# Tuning a nanobody against an RNA-directed DNA polymerase

The target is an RNA-directed DNA polymerase from Pentapetalae, or possibly one domain of it.

Target sequence: MCTIRQLIVKLANKSRRSFQYVDKEELIIAHMDGGVDVFIKPPQGWPLSMSALKLVSLRSSDQNAKGISLSLLSKVEEAADSLDVDIRKSITDFVDGIEEILLEKMRADLH

The binder is a 121-residue nanobody with three variable loops, CDR1 to CDR3.

Starting sequence: QVQLVESGGGLVQAGGSLRLSCAASGRISSPRAMGWFRQAPGKEREFVAVVYYYTGNTDYAHSVKGRFTISRDNAKNTVYLQMNSLKPEDTAVYYCAVGTRPSRPDEFDYWGQGTQVTVSS

A model of the two together, with the target as the first chain:
Amino acid sequence: MCTIRQLIVKLANKSRRSFQYVDKEELIIAHMDGGVDVFIKPPQGWPLSMSALKLVSLRSSDQNAKGISLSLLSKVEEAADSLDVDIRKSITDFVDGIEEILLEKMRADLH
Amino acid sequence: QVQLVESGGGLVQAGGSLRLSCAASGRISSPRAMGWFRQAPGKEREFVAVVYYYTGNTDYAHSVKGRFTISRDNAKNTVYLQMNSLKPEDTAVYYCAVGTRPSRPDEFDYWGQGTQVTVSS
């Protein structure tokens, strides 16, 4: 039986992404390219319950996240709830899906 | 070792329809985008359509908008191109492609061998 912290350590060793778990707040933080951090709340019983993960917020780590405004992050947060449930059950798929939404919205700003 | 295999090509009269299919022979790690390209004799290969893996959003070349529809099955192993109102200008070898790069999903890493589509007048 793995704790959430143990799962996050295993993910960090297998993934190109950096993950951390904040015990006190019970949050998973994934660090995306471009200086955007993804704050995720695992639902009660995850991962054994197979419940969908919830996006808490997207935060820019600083102003060098070029082309990424608070307005853009809010639009990505809203769209994340539209990802398929199966995608939202996997932390890596969920973060990859959120990344895809961000990149699509950034490309749309160039039109 | 993974190969993309197109099917559904052939000869069709102008105004007709064809449906192309693309299946992978094995598992592709971290697919991000699935698309169709085409190449007519003496021309460069050109983009036709793409569907993005996680969102399901699609995009099309201007020349095919409203006539072609890209889709993917729920098992996410097969991508399709429904081609309606075909014109002789659509005659080409059609290639399936898959992109796997996280930051560059539309830079495709896997390519099929192509299937011929011929539209007669």
């Amino acid at each position: 039986m793995c704790t959430i912290r143990q799962l996050i350590v295993k993910l960090a060793n297998k993934s190109r992404r950096s993950f951390q778990y904040v015990d006190k707040e019970e949050l998973i933080i994934a660090h995306m390219d471009g200086g955007v951090d993804v704050f995720i709340k695992p639902p009660q019983g995850w991962p054994l319950s197979m419940s969908a993960l919830k996006l808490v917020s997207l935060r820019s780590s600083d102003q060098n996240a070029k082309g990424i405004s608070l307005s853009l992050l809010s639009k990505v947060e809203e769209a994340a709830d539209s990802l398929d449930v199966d995608i939202r059950k996997s932390i890596t798929d969920f973060v990859d899906g959120i990344e895809e939404i961000l990149l699509e919205k950034m490309r749309a700003d160039l039109h | 070792q993974v190969q993309l295999v197109e099917s559904g090509g052939g000869l069709v009269q102008a105004g007709g329809s064809l449906r192309l299919s693309c299946a992978a022979s094995g598992r592709i790690s971290s697919p991000r985008a699935m698309g169709w390209f085409r190449q007519a004799p003496g021309k460069e290969r050109e983009f036709v359509a793409v569907v993005y893996y996680y969102t399901g959003n699609t995009d099309y070349a201007h020349s095919v908008k409203g006539r072609f529809t890209i889709s993917r099955d729920n098992a996410k192993n097969t991508v399709y191109l429904q081609m309606n109102s075909l014109k002789p200008e659509d005659t080409a070898v059609y290639y399936c492609a898959v992109g796997t790069r996280p930051s560059r999903p539309d830079e495709f890493d896997y390519w099929g061998q192509g299937t011929q589509v011929t539209v007669s007048s």

The target's site is mostly helical, comprising Ile87 and residues between Asp93 and Leu110, with Arg16, Arg17 and Leu83 in loops. Numbering is sequential along each chain, not by an antibody scheme.

Every structure and binding effect described here is computed, not measured. Each variant is built from and compared with the reference, the best design so far. The first reference is the starting design, which cannot be confidently placed on the target.

## Variant 1

Problem: What happens when the binder's Pro102, in CDR3, is swapped to Ala?

Solution: The swap is predicted to improve binding, and this variant becomes the reference. A credible pose emerges, with Ala102 brushing the target's Arg16, Glu99 and Leu103. Such light contacts explain little; removing proline's ring may let the loop settle differently.

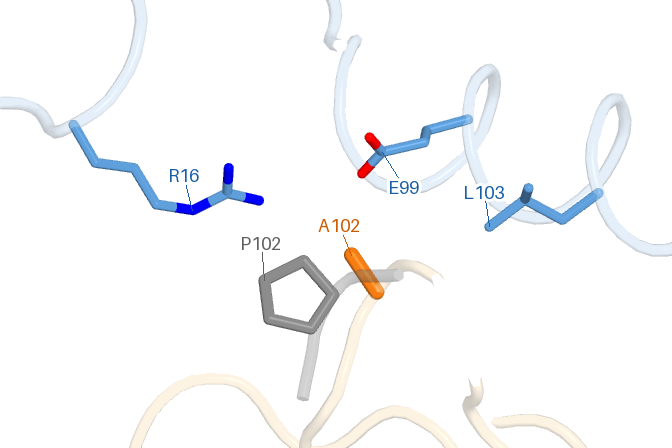
Pro102 to Ala, with the old side chain gray, the new one orange, and the target's Arg16, Glu99 and Leu103 blue. Each close-up shows one of several predicted models, with close polar atoms joined by dashes; the discussion ignores those that don't recur across predictions.

## Variant 2

Problem: What follows from swapping Thr55 to His in the binder's CDR2?

Solution: Binding is predicted to be greatly impaired. Thr55 nestles against the target's Glu100, Ile101 and Glu104, hydrogen-bonding to both glutamates. With histidine the pose becomes uncertain, perhaps because the ring fits poorly there.

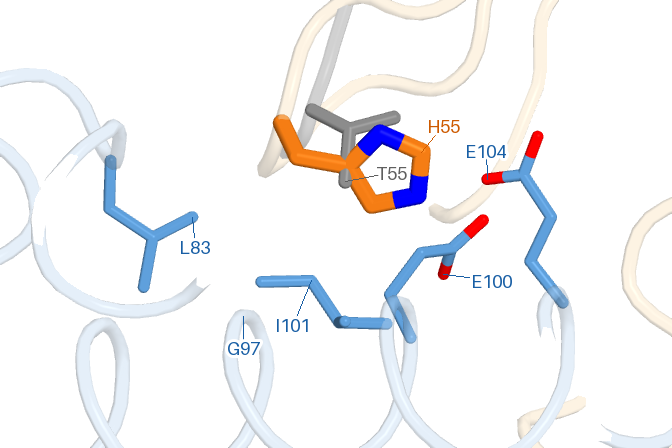
Thr55 to His near the target's Glu100, Ile101 and Glu104.

## Variant 3

Problem: How does the binder fare with Tyr53 to Arg and Tyr54 to Asn in CDR2?

Solution: Together they are predicted to impair binding severely. Both tyrosines make backbone hydrogen bonds to the target's Glu100. Tyr54 also covers its Ile87, Asp93, Asp96, Gly97 and Glu100, hydrogen-bonding to both aspartates. No reliable pose remains; losing that broad ring is a plausible but unisolated cause.

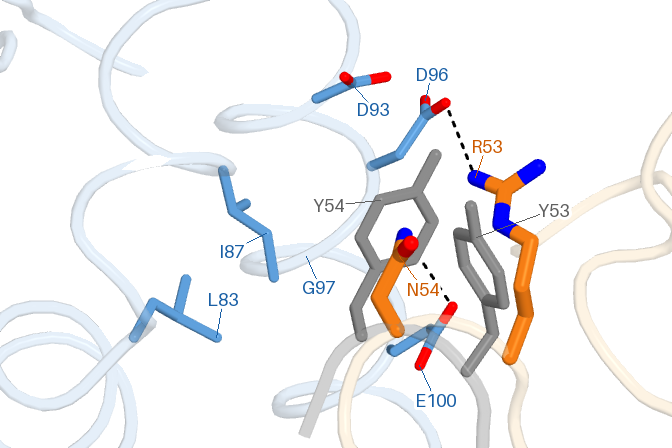
Tyr53 to Arg and Tyr54 to Asn near the target's Asp93, Asp96 and Glu100.

## Variant 4

Problem: What do Tyr52 to Arg and Asn57 to Ser do in the binder's CDR2?

Solution: The pair is predicted to impair binding. In the reference, Tyr52 grazes the target's Glu100, Glu104 and Arg107, while Asn57 hydrogen-bonds to that Glu104. The variant's placement is uncertain. Serine may be too short for the bond, though either swap could be responsible.

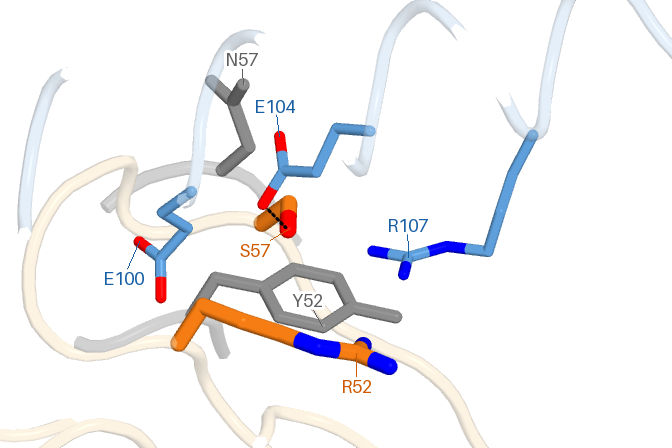
Tyr52 to Arg and Asn57 to Ser near the target's Glu100, Glu104 and Arg107.

## Variant 5

Problem: What comes of Pro105 to Gln in the binder's CDR3?

Solution: This is predicted to impair binding sharply. Pro105 only skims the target's Arg107, so contacts do not explain why the pose becomes unreliable.

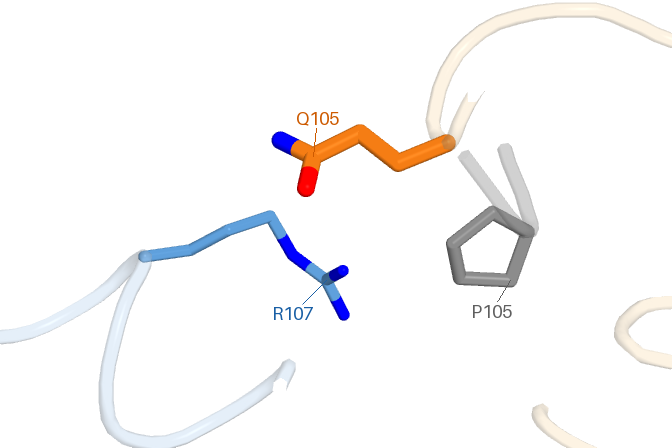
Pro105 to Gln, laid onto the earlier design's pose, beside the target's Arg107.

## Variant 6

Problem: How does Thr55 to Ser affect the binder?

Solution: Serine is predicted to impair binding greatly. It retains a hydroxyl but lacks threonine's methyl group, and no dependable pose results. Since larger histidine also fares poorly, threonine's shape probably matters against the target's Glu100 and Ile101.

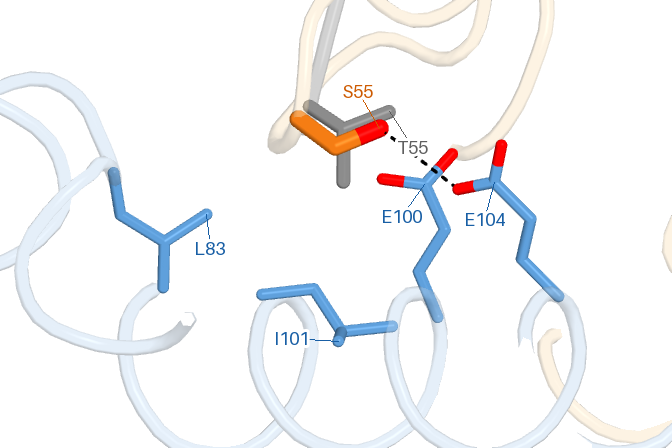
Thr55 to Ser near the target's Glu100, Ile101 and Glu104.

## Variant 7

Problem: What happens with the binder's Tyr53 to Lys in CDR2 and Pro105 to Asn in CDR3?

Solution: The combination is predicted to improve binding greatly and becomes the reference. Lys53 trades a backbone hydrogen bond for a glancing contact with the target's Glu100, and Asn105 has no lasting contact. The gains lie elsewhere: the binder's Arg32 hydrogen-bonds to the target's Asp96 backbone, while Tyr52 and Ala102 settle against the target's Glu100 and Glu99, respectively. Lysine's positive charge may suit this acidic surface, but neither swap earns the credit alone.

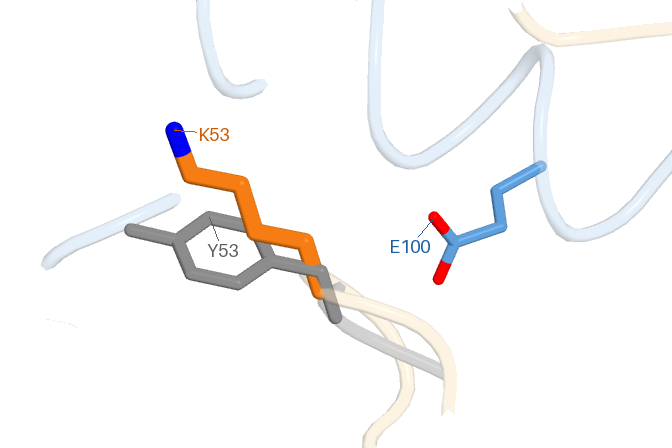
Tyr53 to Lys beside the target's Glu100.

## Variant 8

Problem: What is the effect of Arg104 to Val in the binder's CDR3?

Solution: Binding is predicted to be strongly impaired. Valine keeps arginine's contact with the target's Met106 but loses the backbone hydrogen bond to its Arg107. The binder's Asp106 also loses its salt bridge to Arg107, and its Arg32 stops resting against the target's Asp96. New contacts from the binder's Lys53 and Thr55 apparently cannot compensate.

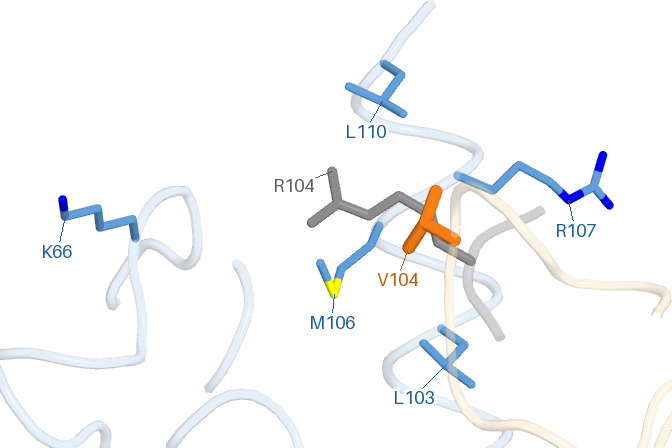
Arg104 to Val near the target's Met106 and Arg107.

## Variant 9

Problem: How does the binder respond to Tyr52 to His with Lys53 to Leu?

Solution: These swaps are predicted to impair binding heavily, leaving no trustworthy pose. Both original residues touch the target's Glu100, Lys53 only lightly. Removing a positive charge near that acid may contribute, but the effects cannot be separated.

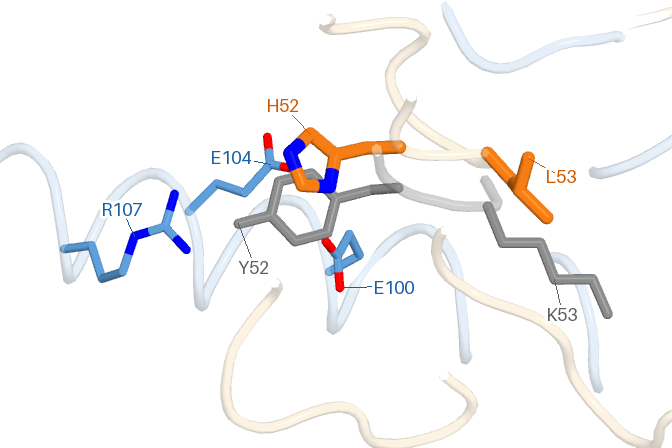
Tyr52 to His and Lys53 to Leu near the target's Glu100, Glu104 and Arg107.

## Variant 10

Problem: What do Gly99 to Lys and Arg104 to Pro do in the binder's CDR3?

Solution: They are predicted to impair binding greatly. Gly99 has no persistent contact, whereas lysine brings a potentially repulsive charge near the target's Arg107. Pro104 merely grazes Arg107, giving up the backbone bond to it and the contact with the target's Met106. The binder's Arg32, Tyr54 and Ser103 each lose a hydrogen bond too.

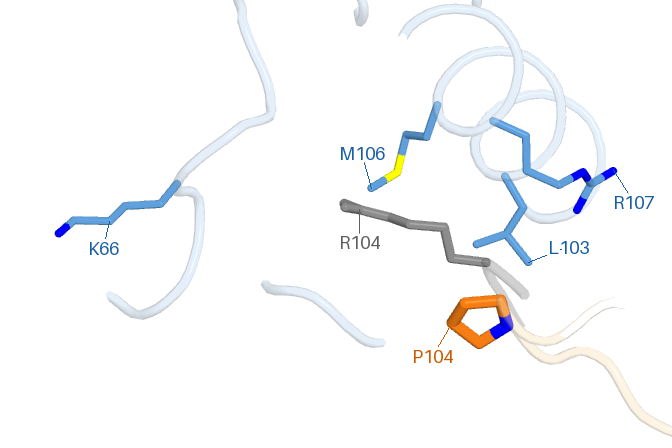
Arg104 to Pro near the target's Met106 and Arg107.

## Variant 11

Problem: How does the binder's Tyr54 to His combine with Arg104 to Val?

Solution: The pair is predicted to impair binding, though less than Val104 alone. His54 adds a hydrogen bond to the target's Glu100, but loses contact with Ile87 and Gly97 and the bonds to Asp93 and Asp96. Val104 still meets the target's Met106, yet it and the binder's Ser103 lose their backbone bonds to the target's Arg107. The binder's Phe47 and Glu107 now engage that arginine, possibly softening the loss.

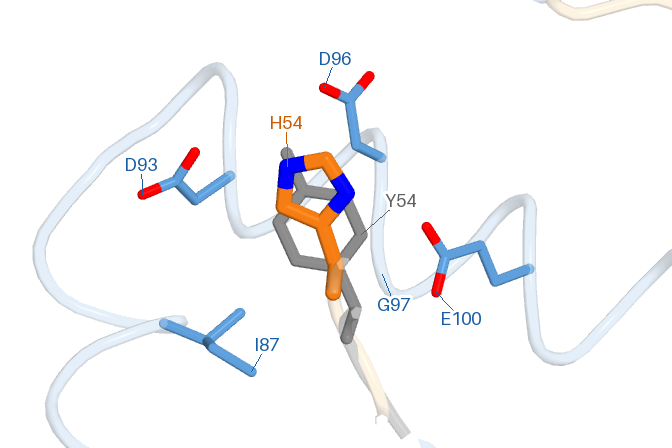
Tyr54 to His near the target's Ile87, Asp93, Asp96, Gly97 and Glu100.

## Variant 12

Problem: What about the binder's Arg104 to Ile?

Solution: Isoleucine is predicted to impair binding severely. The pose that holds Arg104 against the target's Met106 and Arg107 is no longer reliable. As with valine alone, a greasy side chain seems insufficient in this reference.

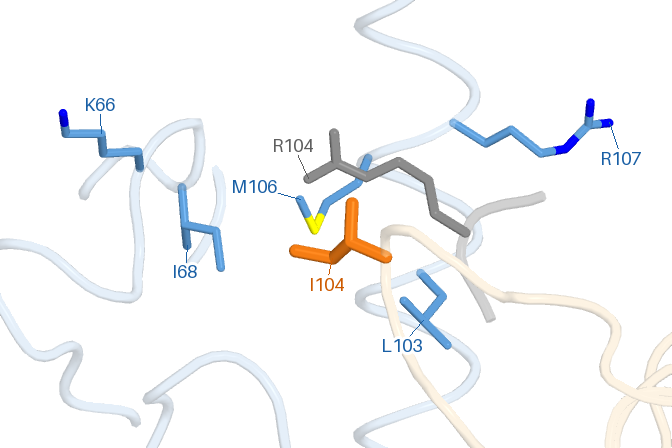
Arg104 to Ile near the target's Leu103, Met106 and Arg107.

## Variant 13

Problem: What follows from Arg101 to Asn in the binder's CDR3?

Solution: The swap is predicted to impair binding greatly. Arg101 lies near the target's similarly charged Arg16, yet removing that apparent repulsion leaves the placement uncertain. The contacts do not account for this.

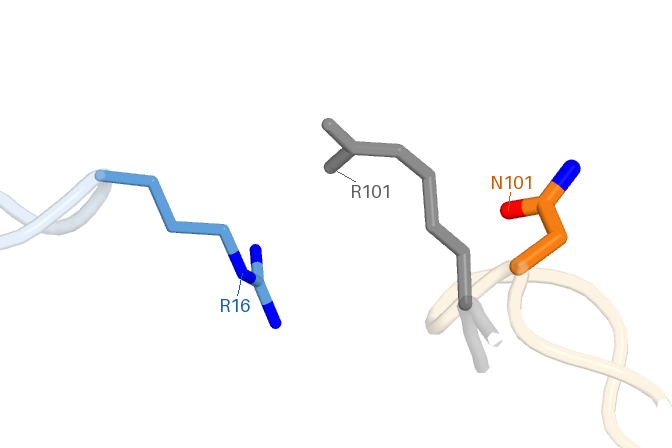
Arg101 to Asn beside the target's Arg16.

## Variant 14

Problem: How does the binder fare with Arg101 to Phe?

Solution: Binding is again predicted to be greatly impaired, with no dependable pose. Neither a polar nor an aromatic replacement serves, so arginine may support the loop or offer long-range attraction to the target's acids.

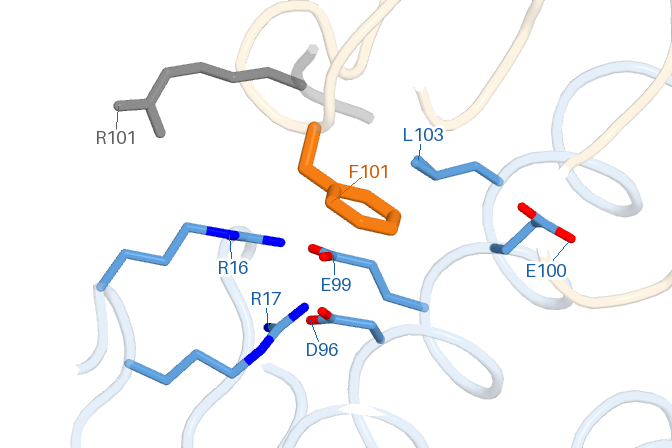
Arg101 to Phe near the target's Arg16, Asp96, Glu99 and Glu100.

## Variant 15

Problem: What results from the binder's Tyr54 to Trp with Arg104 to Pro?

Solution: This combination is predicted to impair binding sharply, and the pose becomes doubtful. Tryptophan lacks tyrosine's hydroxyl, a natural partner for the target's Asp93 and Asp96, while proline constrains a backbone that bonds to the target's Arg107. Either could matter.

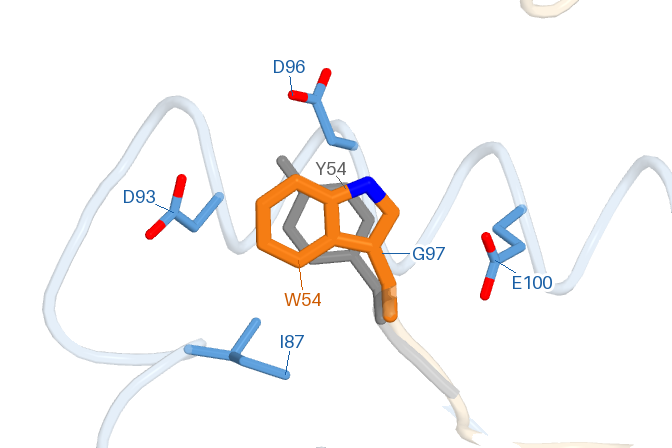
Tyr54 to Trp near the target's Ile87, Asp93, Asp96 and Glu100.

## Variant 16

Problem: What happens with the binder's Thr55 to Ala and Ala102 to Leu?

Solution: Jointly they are predicted to impair binding greatly, with no convincing placement. Alanine removes a hydroxyl where Thr55 hydrogen-bonds to the target's Glu100. Leucine adds bulk where Ala102 already meets the target's Glu99. Their shares are unknown.

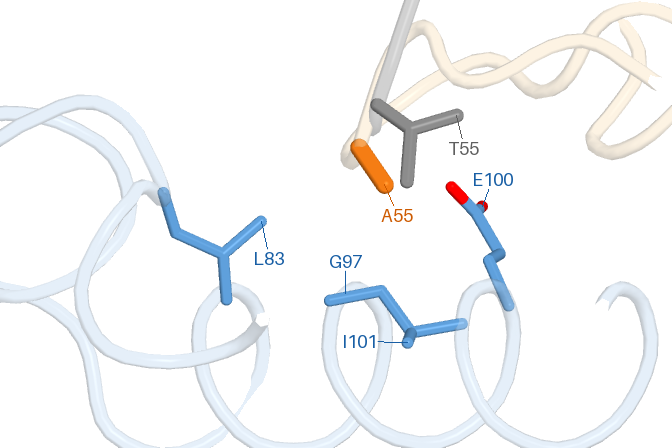
Thr55 to Ala near the target's Gly97, Glu100 and Ile101.

## Variant 17

Problem: What do the binder's Tyr54 to Lys and, in CDR3, Ser103 to Gln do?

Solution: Binding is predicted to be severely impaired. Lysine complements the target's acids in charge but lacks tyrosine's flat face. Glutamine may disturb Ser103's backbone hydrogen bond to the target's Arg107. Without a reliable pose, both explanations are tentative.

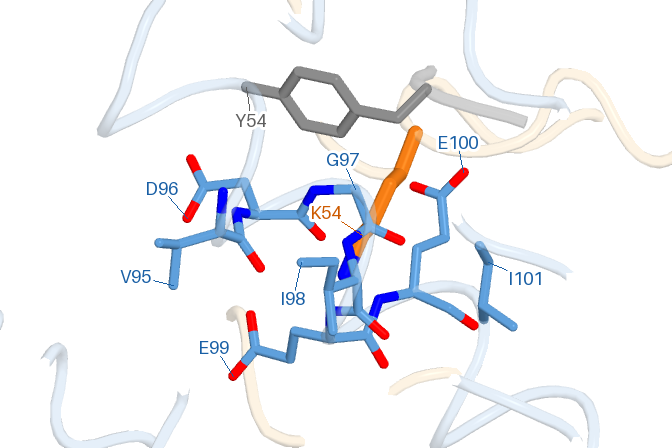
Tyr54 to Lys, laid onto the earlier design's pose, near the target's Asp96, Gly97 and Glu100.

## Variant 18

Problem: How does the binder respond to Tyr52 to Phe with Tyr54 to Leu?

Solution: The pair is predicted to impair binding heavily, leaving the pose unresolved. Phe52 keeps a ring like the one that meets the target's Glu100, but Leu54 offers neither ring nor hydroxyl to the target's Asp93 and Asp96. That makes it the likelier, though unproven, cause.

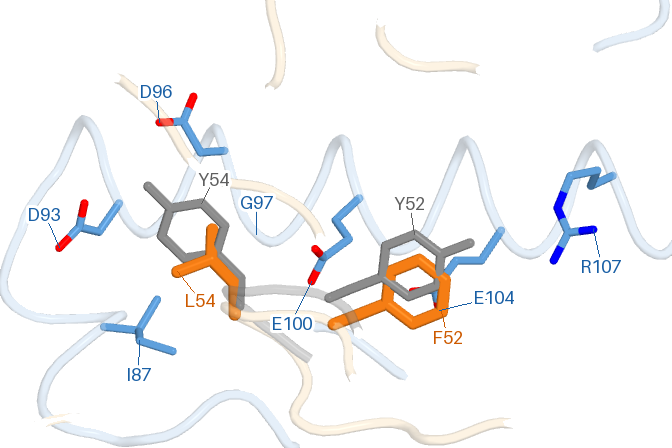
Tyr52 to Phe and Tyr54 to Leu near the target's Asp93, Asp96, Glu100 and Glu104.

## Variant 19

Problem: What comes of the binder's Tyr52 to Arg with Arg104 to Val?

Solution: Together they are predicted to improve binding, and this variant becomes the reference. Position 52 shifts from the target's Glu100 to lie against its Arg107, despite their like charges; arginines can stack their flat ends. Val104 keeps both the contact with the target's Met106 and the backbone bond to Arg107. The binder's Lys53 gains a backbone bond to Glu100, while its Ala102 loses its hold on the target's Glu99. Comparison with variant 8 suggests that Arg52 makes valine workable, perhaps by restoring the binder's net charge or steadying Arg107.

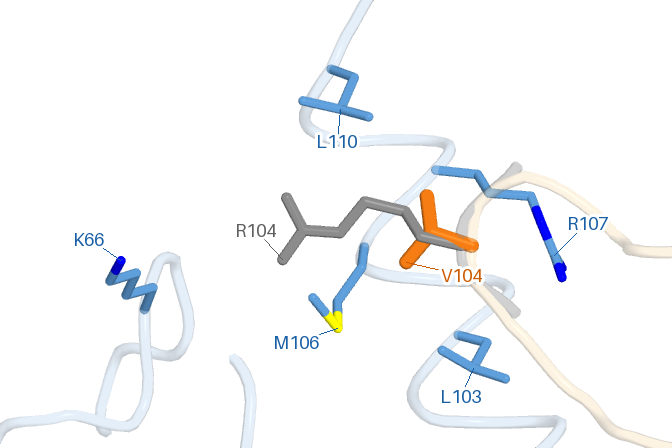
Arg104 to Val near the target's Leu103, Met106 and Arg107.

## The resulting design

Variant 19 is the best overall, carrying Tyr52 to Arg, Tyr53 to Lys, Pro102 to Ala, Arg104 to Val and Pro105 to Asn. It is predicted to bind far better than the start, with moderate confidence in the interface.

Final sequence: QVQLVESGGGLVQAGGSLRLSCAASGRISSPRAMGWFRQAPGKEREFVAVVRKYTGNTDYAHSVKGRFTISRDNAKNTVYLQMNSLKPEDTAVYYCAVGTRASVNDEFDYWGQGTQVTVSS

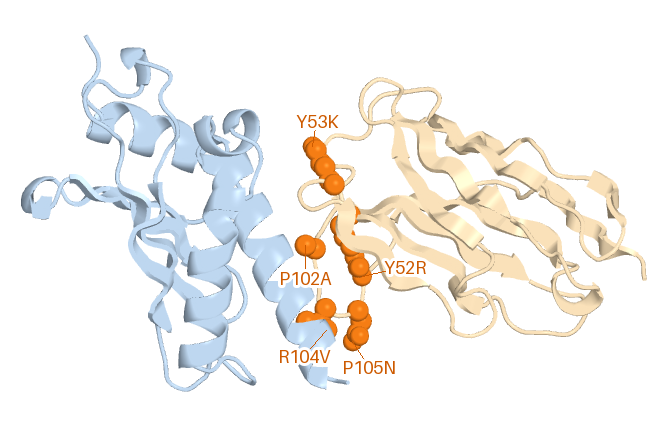
The whole final complex, with the target pale blue, the binder pale orange, and side chains that differ from the start as orange spheres.

## What this target wants

Along the target's acidic stretch, the predictions favor positive charge and well-fitted hydrogen-bonding groups. The binder's Arg32, in CDR1, forms salt bridges with the target's Asp96, Glu99 and Glu100. In CDR2, Tyr54 spreads its ring across the helical surface and bonds to the target's Asp93, Lys53 and Thr55 bond to its Glu100, and Asn57 to its Glu104.

At the target's Met106 and Arg107, the predictions favor backbone hydrogen bonds from binder positions 103 and 104, an acid at binder position 106, and the pairing of Arg52 with hydrophobic Val104. Elsewhere in the binder's CDR3, they favor small Ala102, and Asn105 alongside Lys53.

They disfavor replacing the binder's Thr55 or Arg101, or its Arg104 alone, and no variant that replaces Tyr54 comes out ahead. Avoid judging a swap by nearby charges alone or outside its context: two swaps that each appear in losing variants are predicted to improve binding together.